# Editing a minibinder against the toxin RelE

The target was the addiction module toxin RelE from Rhodospirillales, the toxin of a bacterial toxin–antitoxin pair. Its binding site spanned the N-terminal strand and neighbouring strands, the helices that follow that first strand, and the C-terminal helix.

Target sequence: MQVVATRRYDRQARKLLTAEERARAELEIAAAPEAWPVIPGTGGARKARAGRGGRGKSGGARIIYFAMTARGLLILLYAYAKGKKENLSDAEKKELREIVKAIQAQG

Starting binder, 81 residues: QVPLASAFTQAVLKALRKKFDKLRMYARVKYYDAKNNKLYYPNGGYIVKDKNGKYKFYKADGSEASEEEEEEEEEEEEEEQ

Predicted starting complex, target first:
Amino acid sequence: MQVVATRRYDRQARKLLTAEERARAELEIAAAPEAWPVIPGTGGARKARAGRGGRGKSGGARIIYFAMTARGLLILLYAYAKGKKENLSDAEKKELREIVKAIQAQG
Amino acid sequence: QVPLASAFTQAVLKALRKKFDKLRMYARVKYYDAKNNKLYYPNGGYIVKDKNGKYKFYKADGSEASEEEEEEEEEEEEEEQ
């Protein structure tokens, strides 16, 4: 399975997670890409939880991604801190839906 | 070692870059090896979860990264001008 990070995700993840925490989260997502719930209104984007050392057991980050397991593709789209953002805005959900639609249009 | 992006992946990257310029993506991709539960970086290094549930990091040459160092690569290299 090929795993792609956007520059937006990369910048966000670098500010939220250590390299080790990020790598662990990405490995866990890749191992079970359909384990996390789909975000309503996005056409299939999902929200995973990523743990942060020293932040306690609930973790400090959320990773937004889209997986096409039948095509062997995983795309990491956003990362944000728990508590700073409970849910994506309507504008963000619309952007995700457009991104997912563009991905699916490739086949 | 790490395979190049598939034709499908390349088409997706091109489409997203064209339509969503702010979502610039790296030309090289990470690779997840499900058989061995390893996630490879484009440089050939990888993270693996062993059978005890412990995470280990390896460089491209196969040597283990130091466990005593929090080796956060200088991730500020992605900072835009």
């Amino acid at each position: 399975m090929q795993v792609v990070a956007t520059r937006r995700y990369d910048r966000q993840a670098r500010k939220l997670l250590t390299a080790e925490e990020r790598a662990r989260a990405e490995l866990e997502i890749a191992a079970a890409p359909e384990a996390w719930p789909v975000i309503p209104g996005t056409g299939g984007a999902r929200k995973a939880r990523a743990g942060r050392g020293g932040r306690g057991k609930s973790g400090g980050a959320r990773i937004i991604y889209f997986a096409m397991t039948a095509r062997g593709l995983l795309i990491l789209l956003y990362a944000y801190a728990k508590g700073k953002k409970e849910n994506l805005s309507d504008a963000e959900k619309k952007e995700l839906r457009e991104i997912v639609k563009a991905i699916q249009a490739q086949g | 070692q790490v395979p190049l992006a598939s034709a499908f992946t390349q088409a997706v990257l091109k489409a997203l870059r064209k339509k969503f310029d702010k979502l610039r993506m790296y030309a090289r991709v990470k690779y997840y090896d499900a058989k061995n539960n390893k996630l490879y970086y484009p440089n050939g290094g990888y993270i693996v979860k062993d059978k005890n549930g412990k995470y280990k990091f390896y460089k491209a040459d196969g040597s283990e990264a130091s466990e005593e160092e929090e080796e956060e690569e200088e991730e500020e290299e992605e900072e835009e001008q």

All structures and binding effects here were computed, and only experiments could confirm them. Every edit was made on the binder, and each trial was compared with the best design so far, called the reference.

## Trial 1

Changing arginine 24 to tyrosine and isoleucine 47 to phenylalanine gave higher predicted affinity. The binder's loop Arg24 had sat near target Arg7, a like charge, whereas Tyr24 rested against target Thr6 and Ile99. On the third strand, Phe47 kept isoleucine's contacts with target Ala23, Arg24 and Leu27 and also reached Glu20. Less repulsion and broader packing may both have helped. Both edits entered the reference.

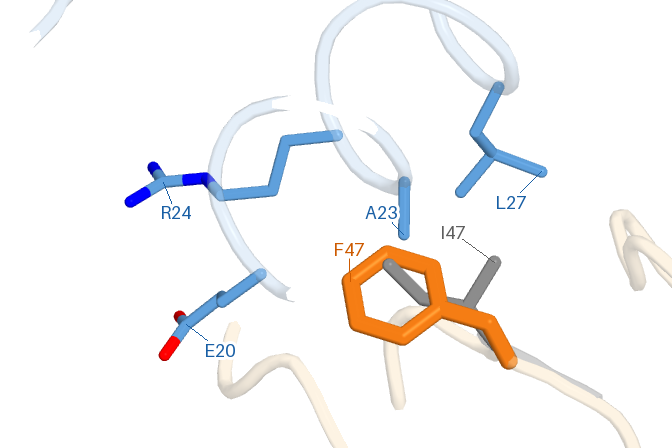
Isoleucine 47 to phenylalanine beside target Glu20, Ala23, Arg24 and Leu27, with the old side chain gray, the new one orange and target residues blue. Dashes in these pictures mark polar contacts in a single prediction; the text counts only contacts that most of the models share.

## Trial 2

Leucine 23 to glutamate, with valine 48 to threonine, left predicted affinity about the same. In the loop, Glu23 kept the backbone hydrogen bonds to target Arg7 and Arg8 and traded packing against Arg8 for a salt bridge to Arg11. Binder Tyr24 gained hydrogen bonds to target Arg8 and Tyr78, while Thr48 only grazed target Leu27. The added polar contacts brought no clear benefit, and the reference stood.

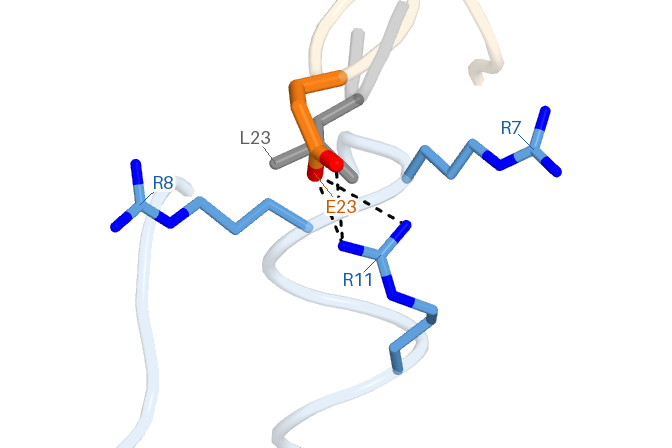
Leucine 23 to glutamate, with target Arg7, Arg8 and Arg11.

## Trial 3

Three edits, leucine 13 to methionine, asparagine 37 to valine and lysine 49 to valine, lowered predicted affinity. Met13 and Val49 stayed as marginal as their predecessors. Val37, on the second strand, settled against target Leu27, but binder Tyr55 lost its contact there, and binder Lys30 neared the like-charged target Arg22. These indirect shifts may explain the loss. None of the edits was kept.

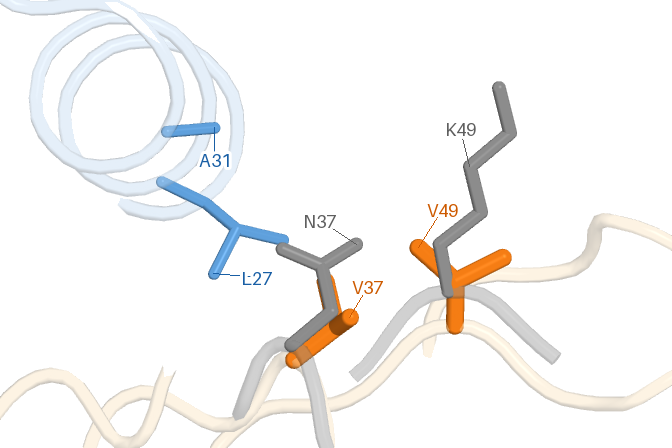
Asparagine 37 to valine and lysine 49 to valine, with target Leu27 and Ala31.

## Trial 4

With lysine 30 to alanine and glutamate 68 to lysine, predicted affinity hardly moved. On the first strand, Ala30 gave up lysine's salt bridge to target Glu26 and its packing against Val3, but kept the backbone bond to Val3. Binder position 68 made no lasting contact either way. Strand pairing seemed to matter more than this side chain. The reference was unchanged.

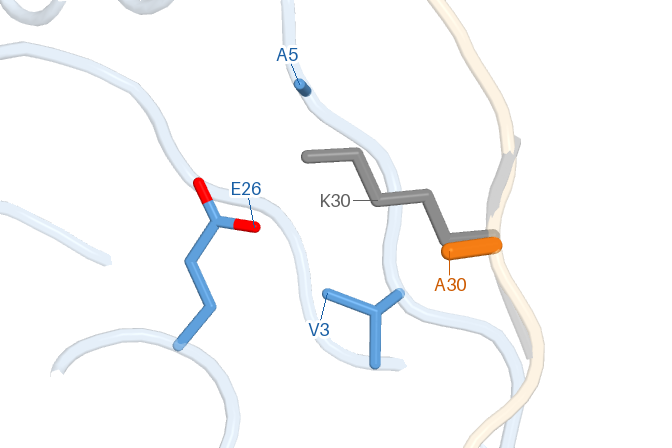
Lysine 30 to alanine, with target Val3, Ala5 and Glu26.

## Trial 5

Glutamate 67 to serine and glutamate 79 to lysine, both in the second helix, made little difference to predicted affinity. Ser67 merely brushed target Ala19 and Glu20. Lys79 lost glutamate's salt bridge to target Arg11, suggesting that this pairing was dispensable. Neither edit was adopted.

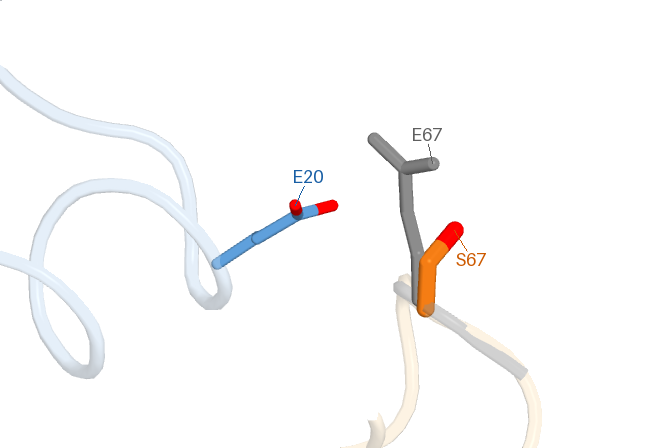
Glutamate 67 to serine, with target Glu20.

## Trial 6

Combining leucine 23 to glutamate with lysine 30 to alanine kept predicted affinity level. Glu23 again paired with target Arg11 and binder Tyr24 regained its hydrogen bonds, while the salt bridge to target Glu26 disappeared. Both edits had appeared in neutral trials, and together they left the reference in place.

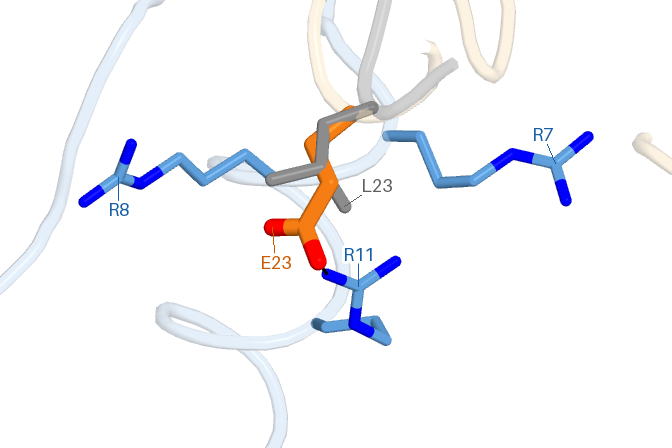
Leucine 23 to glutamate beside target Arg7, Arg8 and Arg11.

## Trial 7

Predicted affinity held steady after leucine 13 to threonine and alanine 27 to lysine. Thr13, in the first helix, skimmed target Val4 as leucine had. Lys27 lost alanine's faint contacts with the target's first strand, and binder Arg28 lost a backbone bond to target Ala5. Arg28 also moved away from target Arg14, which perhaps compensated. The edits were dropped.

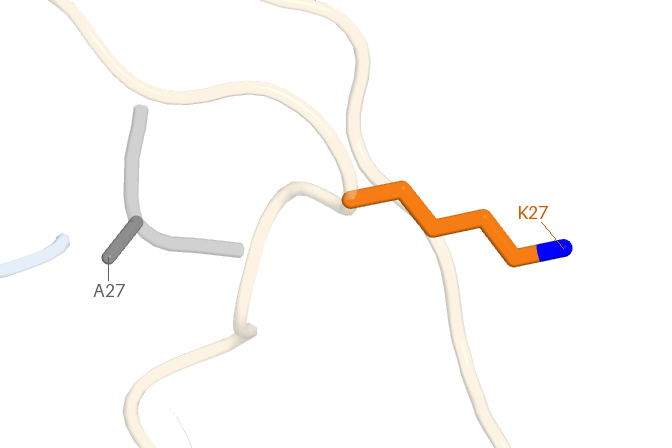
Alanine 27 to lysine, with the old binder overlaid on the new pose and no target residue near enough to draw.

## Trial 8

Leucine 23 to lysine, phenylalanine 47 to leucine and lysine 54 to glutamate resulted in lower predicted affinity. Lys23 put a positive charge beside target Arg8 and lost the backbone bond to Arg7. Leu47 still met target Ala23 and Leu27 but no longer Glu20 or Arg24, and binder position 54 stayed out of contact. Repulsion and reduced packing were both plausible causes. The reference remained.

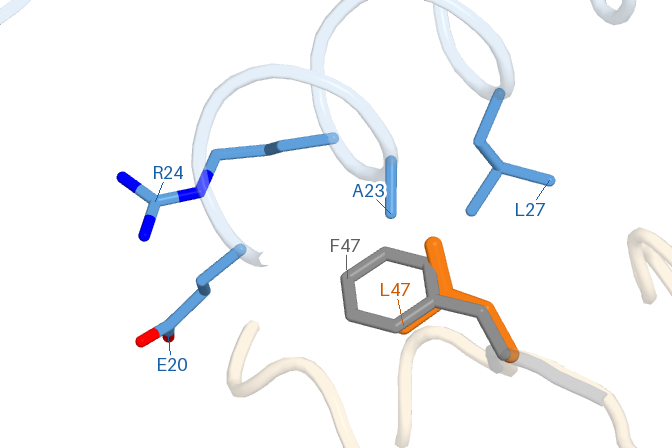
Phenylalanine 47 to leucine, with target Glu20, Ala23, Arg24 and Leu27.

## Trial 9

Predicted affinity rose with alanine 5 to leucine, leucine 23 to glutamate and glutamate 67 to valine. Leu5, like alanine, only grazed target Gln2. Glu23 bridged to target Arg11 while still lying against Arg8, and binder Tyr24 bonded to target Arg8 and Tyr78. Val67 turned a faint contact into nonpolar packing against target Ala19 and Ala23. Since Glu23 had brought no gain before, Val67 was a plausible contributor, though it was not isolated. All three were carried forward.

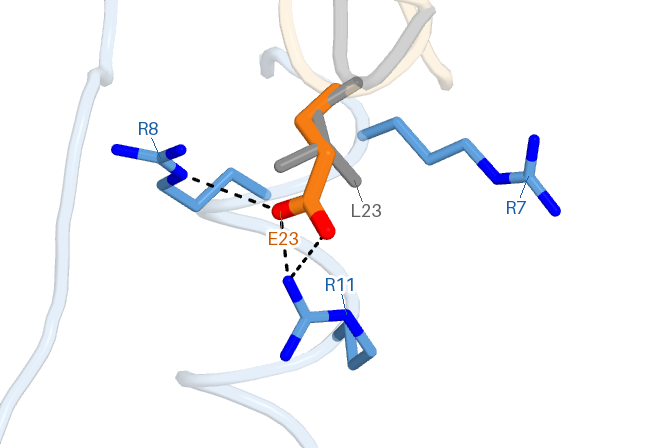
Leucine 23 to glutamate, shown with target Arg7, Arg8 and Arg11.

## Trial 10

Changing phenylalanine 20 to threonine, alanine 27 to histidine and tyrosine 55 to threonine lowered predicted affinity. The binder's loop Phe20 had covered target Glu98, Ile99 and Ala102, but Thr20 reached only Ile99. His27 lost the backbone bond to target Ala5. On the fourth strand, Thr55 only skimmed target Arg24 and Leu27, where tyrosine had rested. Any of these losses could have mattered, and all three edits were discarded.

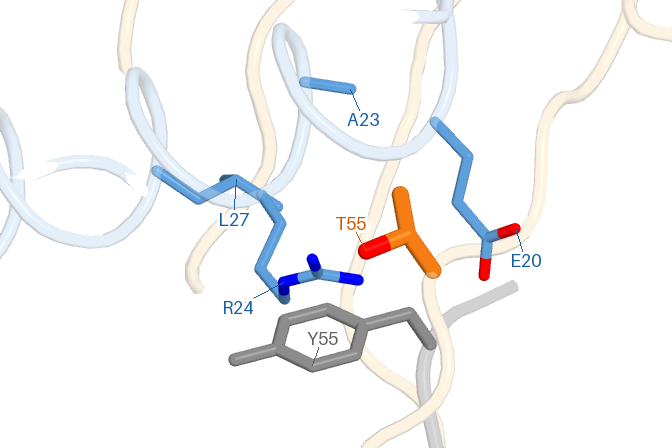
Tyrosine 55 to threonine, with target Glu20, Ala23, Arg24 and Leu27.

## Trial 11

For leucine 16 to alanine and leucine 39 to isoleucine, predicted affinity was lower. Ala16, in the first helix, fell short of target Ile103, which leucine had touched. Ile39, on the second strand, kept target Glu26 and Leu27 but lost Val3. Binder Phe20 and Tyr24 also shed contacts, so looser hydrophobic packing was a likely cause. The reference was retained.

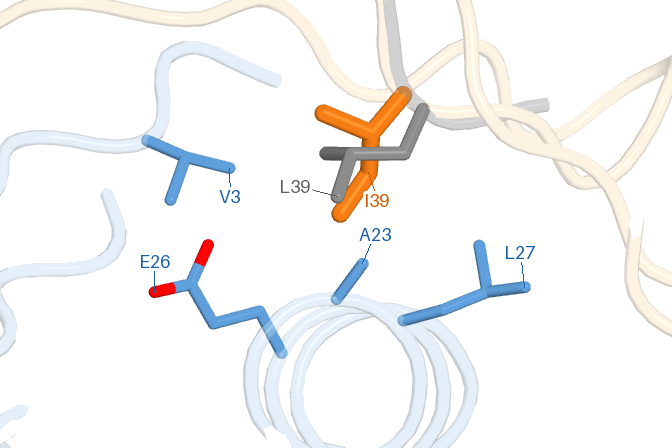
Leucine 39 to isoleucine, with target Val3, Ala23, Glu26 and Leu27.

## Trial 12

Reverting glutamate 23 to leucine and phenylalanine 47 to isoleucine reduced predicted affinity. Leu23 lost the backbone bonds and the salt bridge to target Arg11, and binder Tyr24 let go of target Arg8. Ile47 no longer reached target Glu20. Leucine at 23 had matched glutamate earlier, which cast some suspicion on the lost ring. Neither reversion was kept.

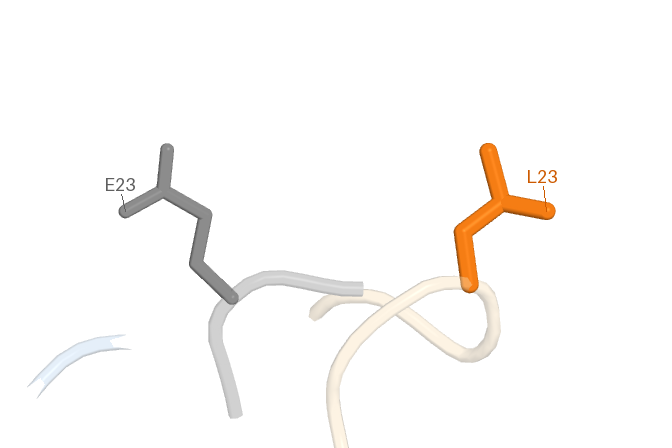
Glutamate 23 to leucine, with the old binder overlaid on the new pose and no target residue within drawing range.

## Trial 13

Phenylalanine 8 to tryptophan, paired with phenylalanine 20 to isoleucine, gave lower predicted affinity. In the first helix, Trp8 kept contacts with target Met68, Arg71, Leu73 and Gln106 and bonded to the Gln106 backbone, but lost Gly107. Ile20, like threonine before it, reached only target Ile99, hinting that a ring suited this spot. Binder Glu71 also lost its salt bridge to target Arg14. The reference stayed.

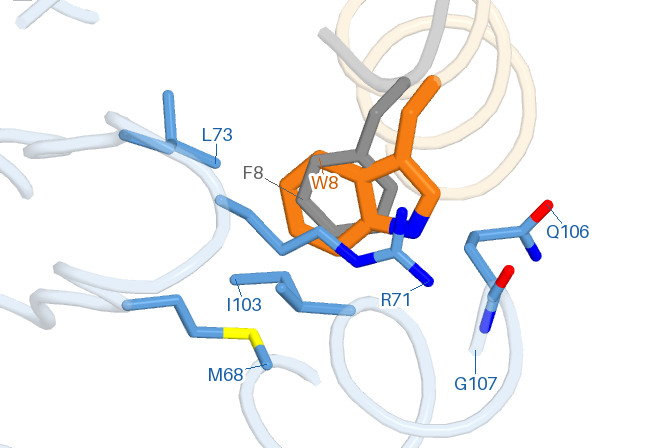
Phenylalanine 8 to tryptophan, with target Met68, Arg71, Leu73, Ile103, Gln106 and Gly107.

## Trial 14

After glutamine 10 to isoleucine and asparagine 43 to arginine, predicted affinity was higher. Neither position, one in the first helix and one in a loop, touched the target consistently before or after, so the contacts did not explain the gain. Both edits joined the reference.

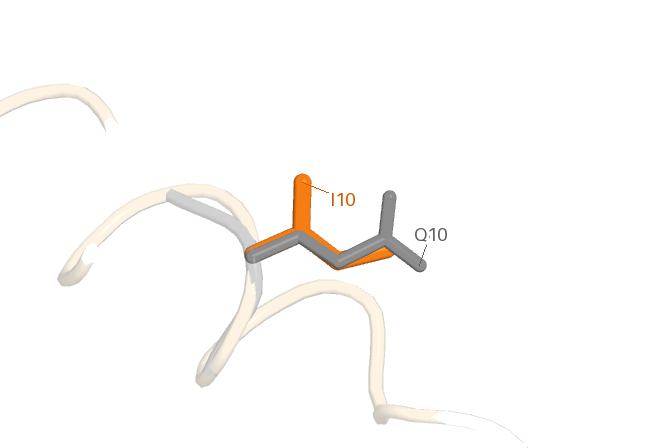
Glutamine 10 to isoleucine, with no target residue close enough to show.

## Trial 15

Lysine 30 to aspartate and glutamate 71 to aspartate produced much lower predicted affinity. Asp30 kept its backbone bond but faced target Glu26 with a like charge in place of a salt bridge. In the second helix, the shorter Asp71 lost glutamate's salt bridges to target Arg14 and Arg22. Because alanine had been tolerated at 30, the new repulsion or the lost arginine pairings seemed the likelier causes. Both edits were rejected.

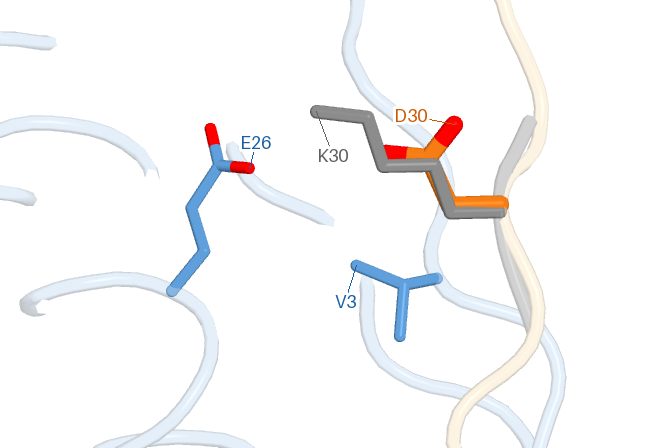
Lysine 30 to aspartate, with target Val3 and Glu26.

## Trial 16

Predicted affinity fell sharply with phenylalanine 47 to tyrosine, tyrosine 55 to arginine and glutamate 75 to lysine. All three positions lost their hold on the target. The original rings had lain against target Arg24 and Leu27, and binder Glu75 had paired with target Arg14. Positive charges aimed at these arginines may have been repelled, though the tyrosine's share could not be separated. The reference stood.

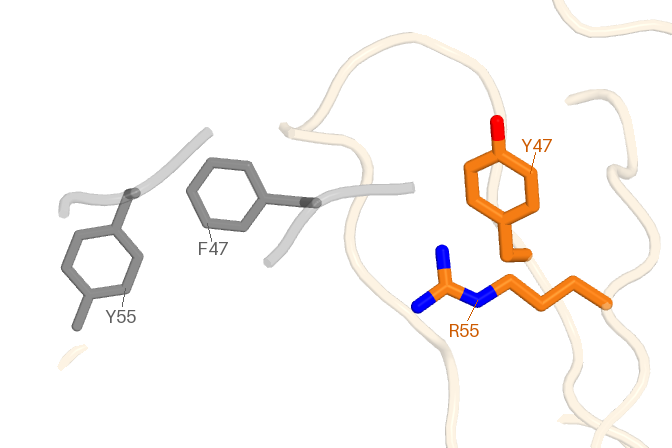
Phenylalanine 47 to tyrosine and tyrosine 55 to arginine, with the old binder overlaid on the new pose and no target residue near enough to draw.

## Trial 17

Lysine 30 to alanine, valine 67 to isoleucine and glutamate 71 to leucine left predicted affinity far lower. Ala30 again gave up target Glu26, and Ile67 lost target Ala23. Leu71 touched target Ala19 but could not pair with Arg14 or Arg22. This trial and trial 15 both removed those salt bridges, which pointed to binder Glu71 without isolating it. Nothing was carried forward.

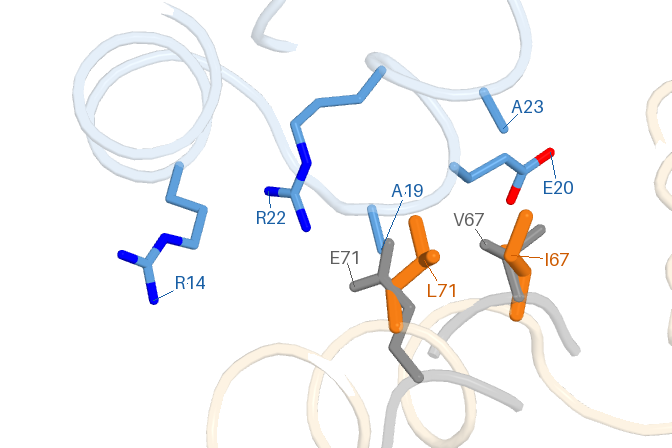
Valine 67 to isoleucine and glutamate 71 to leucine, with target Arg14, Ala19, Glu20, Arg22 and Ala23.

## Trial 18

Tyrosine 26 to lysine and valine 67 to proline left predicted affinity essentially unchanged. Binder loop position 26 only brushed target Val4 through Arg7 in either form. Pro67 preserved valine's contacts with target Ala19, Glu20 and Ala23, consistent with a compact nonpolar residue fitting there. The reference was kept.

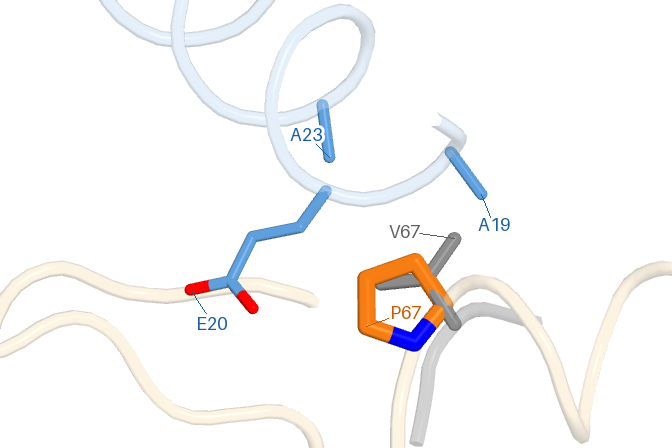
Valine 67 to proline, with target Ala19, Glu20 and Ala23.

## Trial 19

With leucine 5 to methionine and lysine 49 to glutamate, predicted affinity was similar. Met5, in the N-terminal loop, lay more closely against target Gln2, while Glu49 stayed at the fringe of target Leu27. Both positions appeared tolerant, and neither edit was adopted.

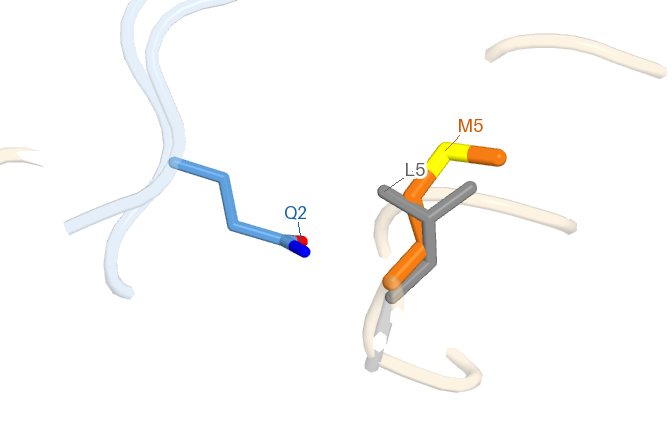
Leucine 5 to methionine, with target Gln2.

## The best design and what the target wants

The best design came from trial 14 and carried Leu5, Ile10, Glu23, Tyr24, Arg43, Phe47 and Val67. Its predicted affinity was much higher than the starting binder's, and its interface was modelled with confidence.

Final sequence: QVPLLSAFTIAVLKALRKKFDKEYMYARVKYYDAKNNKLYYPRGGYFVKDKNGKYKFYKADGSEASVEEEEEEEEEEEEEQ

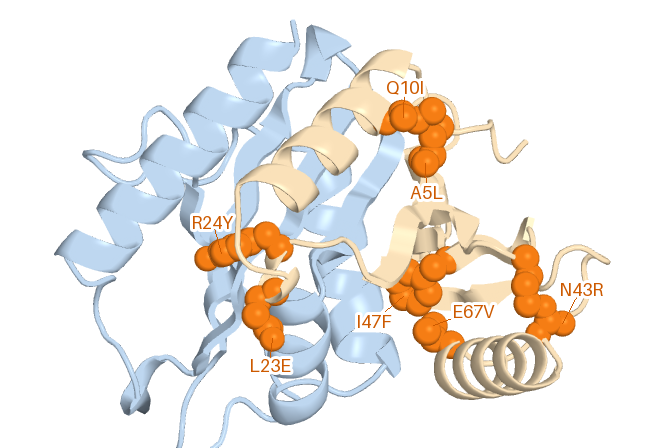
The final complex, with the target pale blue, the binder pale orange and side chains that differ from the start as orange spheres.

The predictions favored a binder whose backbone, from Glu23 to Tyr32, paired along the target's N-terminal strand, with hydrophobic groups on either side. Binder Phe8, Val12, Leu16, Phe20 and Tyr24 covered the target's C-terminal helix and nearby strands. Binder Leu39, Phe47 and Tyr55 gathered around target Leu27, and a compact valine or proline at 67 fitted against target Ala19 and Ala23.

They also favored glutamates facing the target's arginines, most clearly binder Glu71 opposite Arg14 and Arg22, with weaker evidence for Glu75 and Glu23. Salt bridges from binder positions 30 and 79 appeared optional. Since edits always came in groups, these assignments are inferences. The changes to avoid, by these predictions, were smaller side chains at binder positions 16, 20, 47 and 55, loss of Glu71, positive charge at 23, 24, 55 or 75, and an acid facing target Glu26.